Student: The target is the small subunit of bacterial exodeoxyribonuclease 7: MTQSSPPAEESRYEEIVQRLAKVVERLEGGGLSLEESIAAFEEGIQLARAGAAKLEEAERKVELLLENDRIAPFGADEGSRR

The starting binder is a nanobody: EVQLLESGGGEVQPGGSLRLSCAASGFVIDISDVSWYRQAPGKQREWVSVIDLLGDIDYAESVKGRFTISRDNAKNTLYLQMSSLRAEDTAVYYCAKDWGTNPGVVDYWGQGTLVTVKP

Predicted structure:
Amino acid sequence: MTQSSPPAEESRYEEIVQRLAKVVERLEGGGLSLEESIAAFEEGIQLARAGAAKLEEAERKVELLLENDRIAPFGADEGSRR
Amino acid sequence: EVQLLESGGGEVQPGGSLRLSCAASGFVIDISDVSWYRQAPGKQREWVSVIDLLGDIDYAESVKGRFTISRDNAKNTLYLQMSSLRAEDTAVYYCAKDWGTNPGVVDYWGQGTLVTVKP
């Protein structure tokens, strides 16, 4: 009895966060030239965008699961519960 | 300016070894995904190996056990140690920085270094 692993996008999200943390630490540590700092900052922005995209994907999946759970045996044809 | 400068290519007999180097400038190698690719005459460029910013390493099946990727963060330099070379390994080898630290999308290429394995 093995629980399934988290979906791939959740594992990727955790990896994105780890990568972002490393980029931020390197930027905070100093010693980078201006050119190196700009390159590191751009990578950090791309990682942040990738993380945001993964959260949106997870939110959509949760919305779909909640919609499925809200389907009641009581049909909408009997008069809506609006 | 981002630059990647490969060296160490040359002519070698089958079974021989070579070590390729790639000196990087304009970005920090230890917070980037950096890769080796190769292109044989008349073929498409193919991925060989990667070391990512977390330090995780992967190889193409055709080179596993024979090639070793590494980096020296103090020198901002990527290496490829090639052993047990075969004629099929003849190619121009390119160092690459992946785009946005996301594997599989190359942001910058080096100019390449030729490796020739002669029968």

Where do they meet?

Tutor: On the target's helices, where basic R19, K22 and R26 and acidic E15, E36 and E43 accompany nonpolar V23 and A40. Numbering runs sequentially along each chain, without an antibody scheme. However plausible, the structures and binding effects here are all computed, not measured.

Student: Binder D33, in CDR1, forms a salt bridge with target R19. Is the D33->T candidate a stronger binder than the start?

Tutor: No, it is predicted to be far weaker, with no reliable pose. Threonine has no charge, so losing the salt bridge is the likely cause.

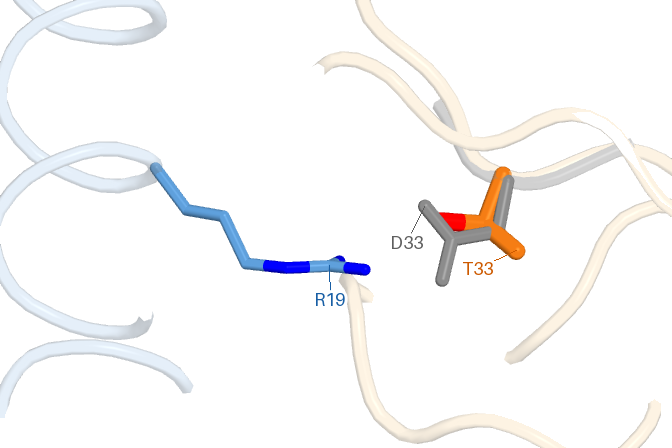
D33->T beside target R19, overlaid on the earlier pose, with the old side chain gray, the new one orange and the target blue. In every panel, a dashed line is a polar contact in that particular model; the text counts only contacts that most of the models share.

Student: Binder I31 rests against target K22, V23, R26 and A40, while binder G26 and P103 only graze the target. Does G26->K/I31->H/P103->N strengthen binding?

Tutor: No, predicted binding gets much weaker, and no dependable pose emerges. Polar histidine may suit the nonpolar patch poorly, but any of the three swaps could be responsible.

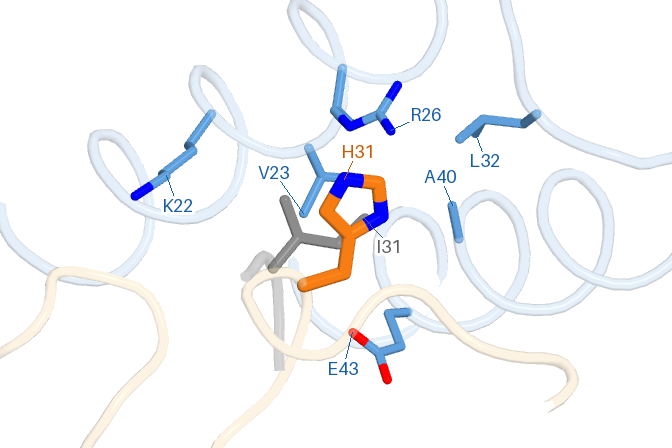
I31->H on the earlier pose, with target K22, V23, R26 and A40.

Student: In CDR2, L53 lies against target R19. Would you estimate that L53->F improves, impairs or maintains binding?

Tutor: It likely improves it, making this the current lead. The binder shifts, and F53 touches target E15, Q18, R19 and K22, while binder E1 loses a hydrogen bond and L54 its close packing. The broad ring probably covers the carbon stretches of those long polar side chains better than leucine.

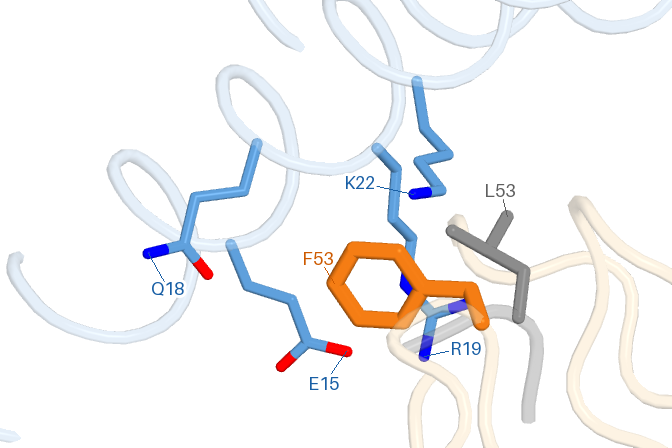
L53->F with target E15, Q18, R19 and K22.

Student: Besides that ring's contacts, binder V28 touches target L32 and E36, and binder W99 touches target E43 and Q46. Is V28->T/F53->Y/W99->K stronger than the current lead?

Tutor: No, far weaker in the predictions, and its placement is uncertain. Every swap makes a packing side chain more polar, which may hurt, though their effects can't be separated.

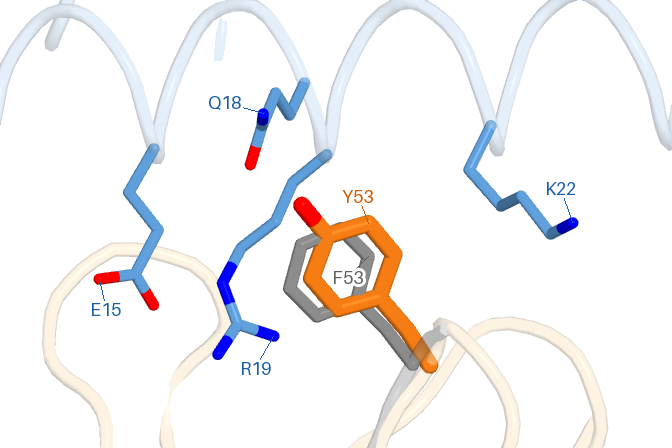
F53->Y on the earlier pose, with target E15, Q18, R19 and K22.

Student: Binder D33 still pairs with target R19, but now sits near the target's like-charged E15. Does D33->Y strengthen binding?

Tutor: No, computed binding falls steeply, with no trustworthy pose. Any relief from repulsion seems outweighed by losing the salt bridge.

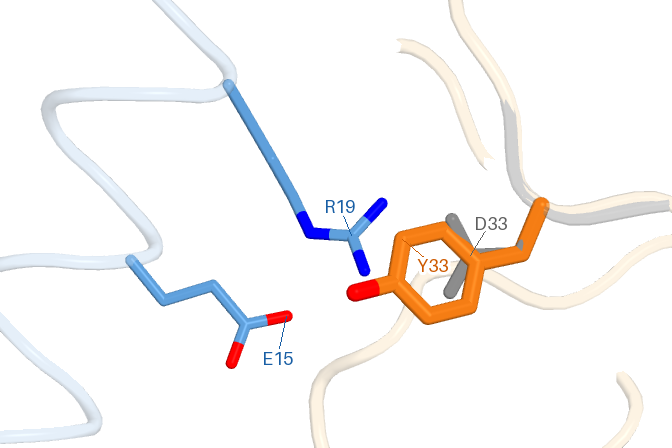
D33->Y on the earlier pose, with target E15 and R19.

Student: D33->E keeps the charge that pairs with target R19. What is your estimate?

Tutor: It likely impairs binding severely, and the binder has no convincing placement. Charge alone appears insufficient: the extra carbon may put the carboxylate out of position.

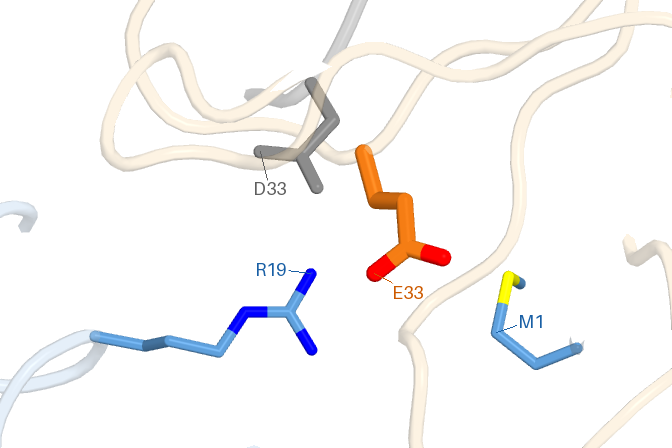
D33->E with target M1 and R19.

Student: In CDR3, W99 leans on target E43 and Q46. Is the W99->P candidate stronger?

Tutor: Yes, it is predicted to be stronger and becomes the current lead. Proline makes no lasting target contact, and binder K97 loses its salt bridge to target E43, but binder T101 now meets target Q46. Proline restricts the backbone, so it may help by shaping the loop.

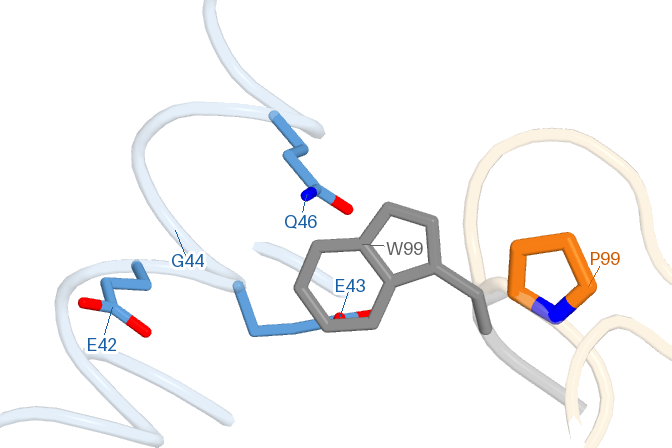
W99->P with target E42, E43, G44 and Q46.

Student: Next door, the backbone of G100 hydrogen-bonds to target R19 and E43. Does G100->V strengthen binding?

Tutor: No, modelled binding stays about the same, so the current lead keeps glycine. Valine nestles against target E43 and L47, and binder K97 regains its salt bridge, but both backbone bonds go. The gains and losses plausibly cancel.

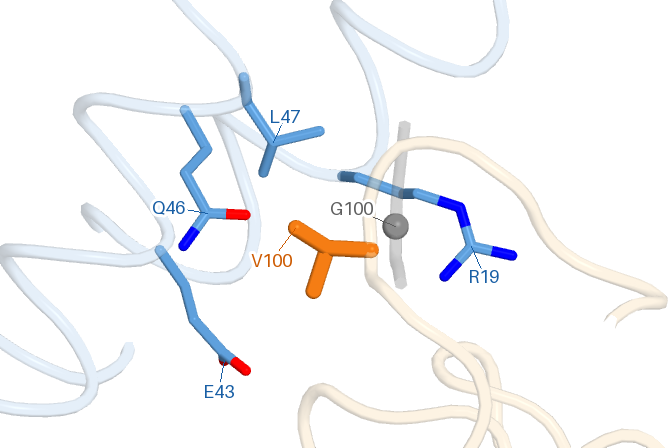
G100->V with target R19, E43, Q46 and L47.

Student: Would G100->L, replacing the same hydrogen-bonded glycine, improve, impair or maintain binding?

Tutor: It likely impairs it. Leucine touches target E43 and L47, keeping the backbone bond to R19 but losing the one to E43. Its greater bulk may fit less comfortably than valine's.

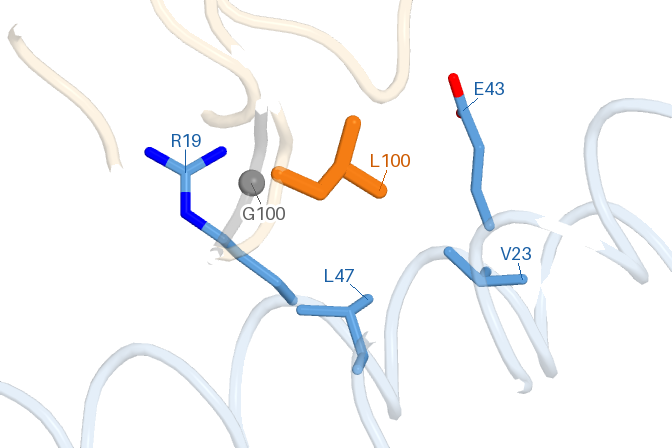
G100->L with target R19, V23, E43 and L47.

Student: Binder F53 covers target E15, Q18, R19 and K22, binder L54 skims Q18 and K22, and G100 has its backbone bonds. Is F53->V/L54->F/G100->H stronger?

Tutor: No, it is expected to be weaker. V53 keeps only target R19 and K22, while F54 covers those and Q18. H100 lies against target E43 and L47, with hydrogen bonds to E43 and, through backbone, R12. Binder I31 and T101 both lose packing, so the new contacts may come at the expense of better ones, though no single swap can be blamed.

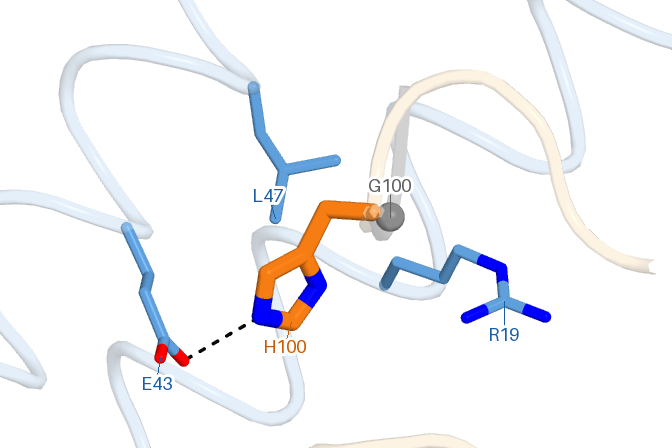
G100->H with target R19, E43 and L47.

Student: Back at the binder's salt bridge to target R19, does D33->W strengthen binding?

Tutor: No, predicted binding is far weaker, and the pose is unresolved. Tryptophan can stack on arginine, but that apparently cannot replace the charge pair here.

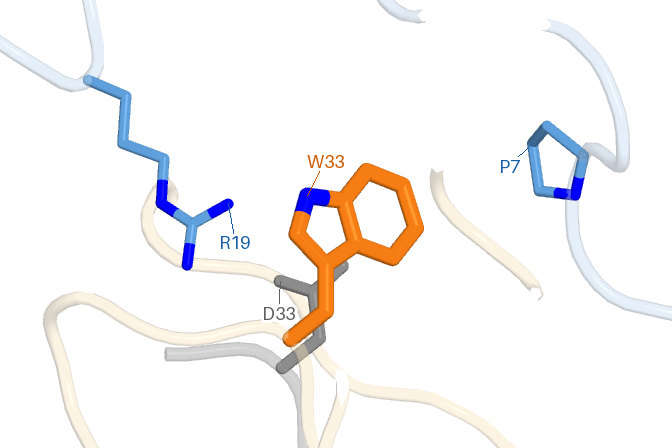
D33->W with target P7 and R19.

Student: And your estimate for D33->F, a smaller ring in place of that salt bridge?

Tutor: It likely impairs binding greatly, again without a credible pose. A nonpolar ring presumably leaves the charge of target R19 poorly matched.

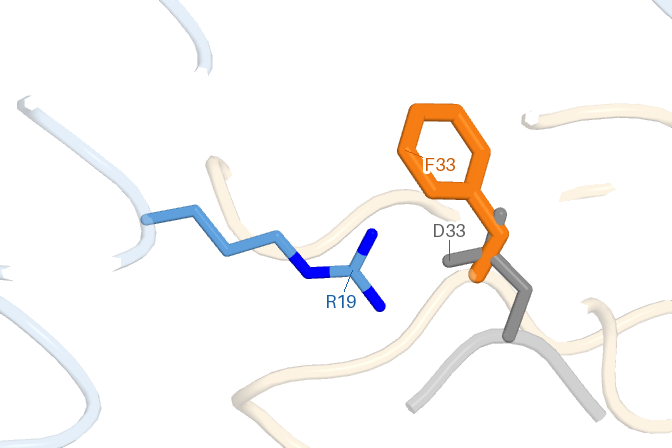
D33->F with target R19.

Student: Binder I31 sits on target K22, V23, R26 and A40, binder S32 has no stable contact, and G100 bonds to target R19 and E43. Is I31->L/S32->N/G100->V stronger?

Tutor: Yes, stronger by prediction, and all three swaps enter the current lead. L31 keeps the same partners, N32 hydrogen-bonds to target E43, and V100 presses on target E43 and L47. Valine alone makes little difference, so the gain probably involves the CDR1 swaps. Perhaps N32 makes up for the bond that E43 loses with glycine.

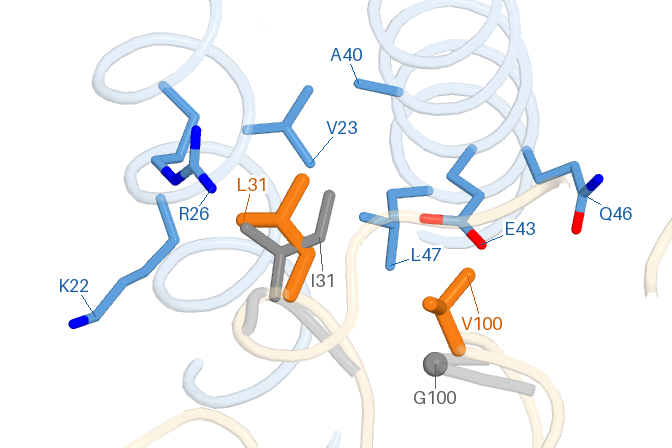
I31->L/G100->V with target K22, V23, R26, A40, E43, Q46 and L47.

Student: Binder V28 contacts target L32 and E36, V100 contacts target E43 and L47, and P103 rests on target R19. Does V28->W/V100->H/P103->D strengthen binding?

Tutor: No, computed binding drops sharply, leaving no reliable pose. Rings may crowd the places where valines fit, or losing proline may alter CDR3; the cause isn't isolated.

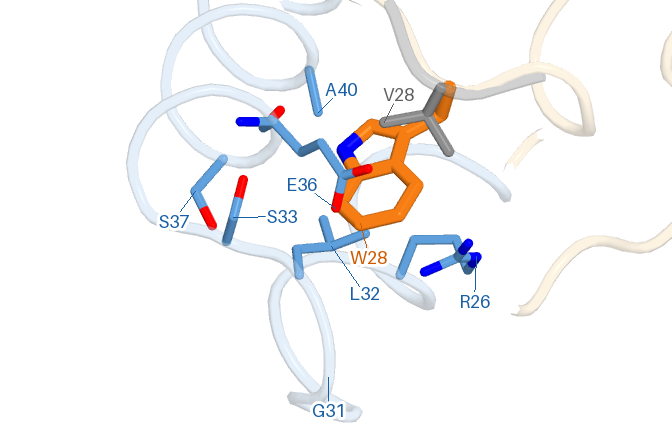
V28->W on the earlier pose, with target R26, L32, E36 and A40.

Student: Binder D33 remains paired with target R19 and close to E15. Would the similarly sized D33->N improve, impair or maintain binding?

Tutor: It likely impairs it heavily. N33 only brushes those residues, although binder L31 and V100 gain backbone hydrogen bonds to target R19. Taken with the glutamate result, this suggests the position needs both aspartate's charge and its length.

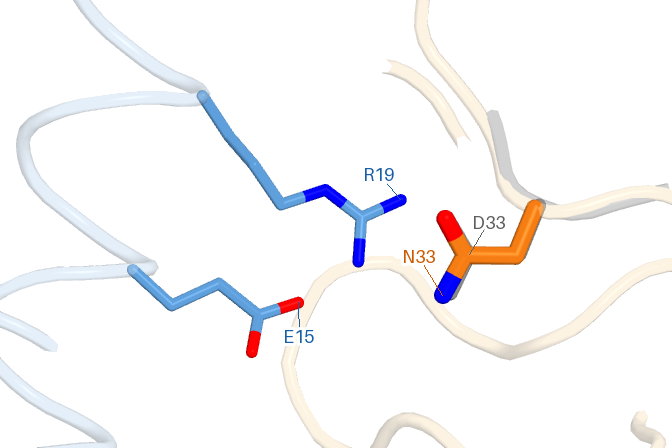
D33->N with target E15 and R19.

Student: Binder L31 occupies the patch around target V23 and A40. Binder F27 grazes target A39 and E43, and L54 grazes target Q18 and K22. Is F27->W/L31->E/L54->S stronger?

Tutor: No, it is modelled as much weaker, with no clear placement. Burying glutamate's charge against a nonpolar patch is a plausible cost, but the other swaps may contribute.

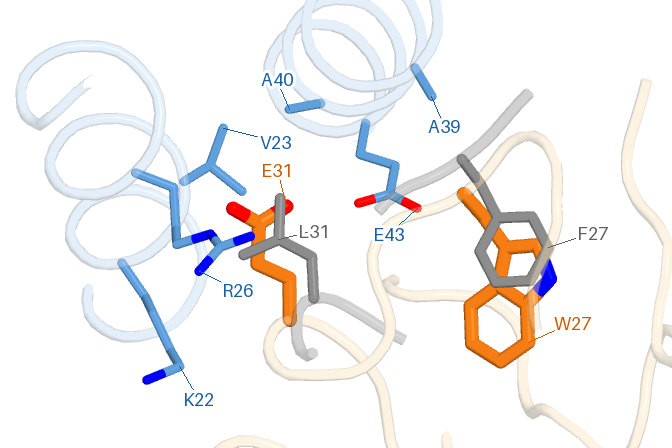
F27->W/L31->E with target K22, V23, R26, A39, A40 and E43.

Student: Binder D30 forms a salt bridge with target R26, L31 holds that same patch, and T101 touches target Q46, L47 and A50. Does D30->E/L31->I/T101->I strengthen binding?

Tutor: No, predicted binding is about the same, so the current lead stands. E30 keeps the bridge, while I31 loses target A40 and I101 loses target A50. Elsewhere, binder K97 pairs with target E43, V100 reaches target Q46, and D33 escapes target E15. These small changes seem to balance.

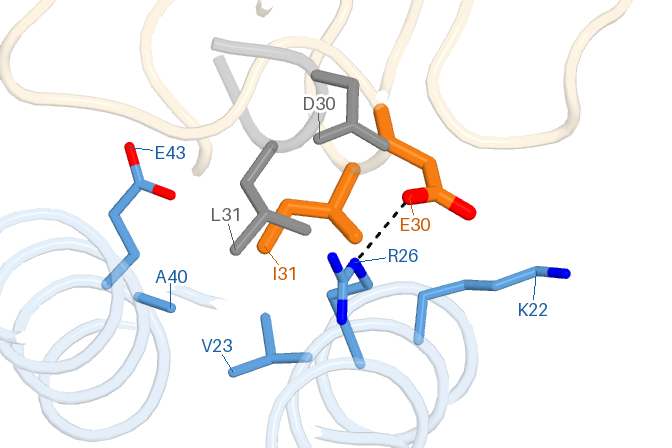
D30->E/L31->I with target K22, V23, R26, A40 and E43.

Student: Which candidate is best overall?

Tutor: The one carrying I31->L/S32->N/L53->F/W99->P/G100->V. It is predicted to bind far better than the start, with moderate confidence in its interface: EVQLLESGGGEVQPGGSLRLSCAASGFVIDLNDVSWYRQAPGKQREWVSVIDFLGDIDYAESVKGRFTISRDNAKNTLYLQMSSLRAEDTAVYYCAKDPVTNPGVVDYWGQGTLVTVKP

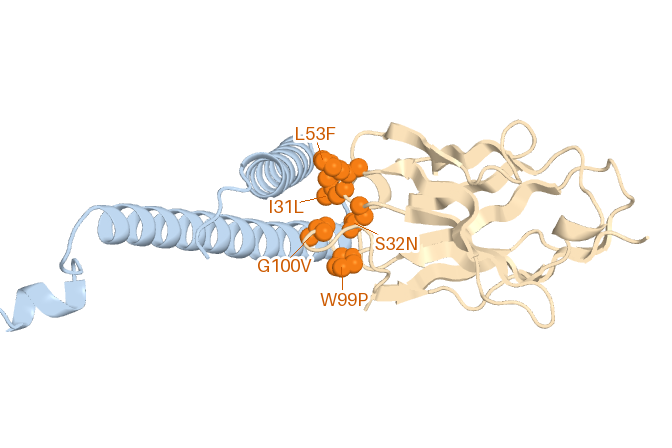
The final complex, with the target pale blue, the binder pale orange and side chains that differ from the start as orange spheres.

Student: So what does this target want from a binder?

Tutor: Most clearly, the predictions favor aspartate at binder position 33, facing target R19; neutral, aromatic and longer acidic replacements all fare much worse. They also favor phenylalanine at 53, spanning target E15 to K22, and proline at 99, probably for loop shape.

With less direct support, they favor an acid at 30 for target R26, leucine or isoleucine at 31 near target V23, and asparagine at 32 for target E43. Compact V100 and T101 cover the area around target L47, while the binder's V28 and P103 add packing. Avoid leucine at 100, and be wary of polar or charged residues at 31 and rings at 28 or 100, though those warnings rest on combined swaps.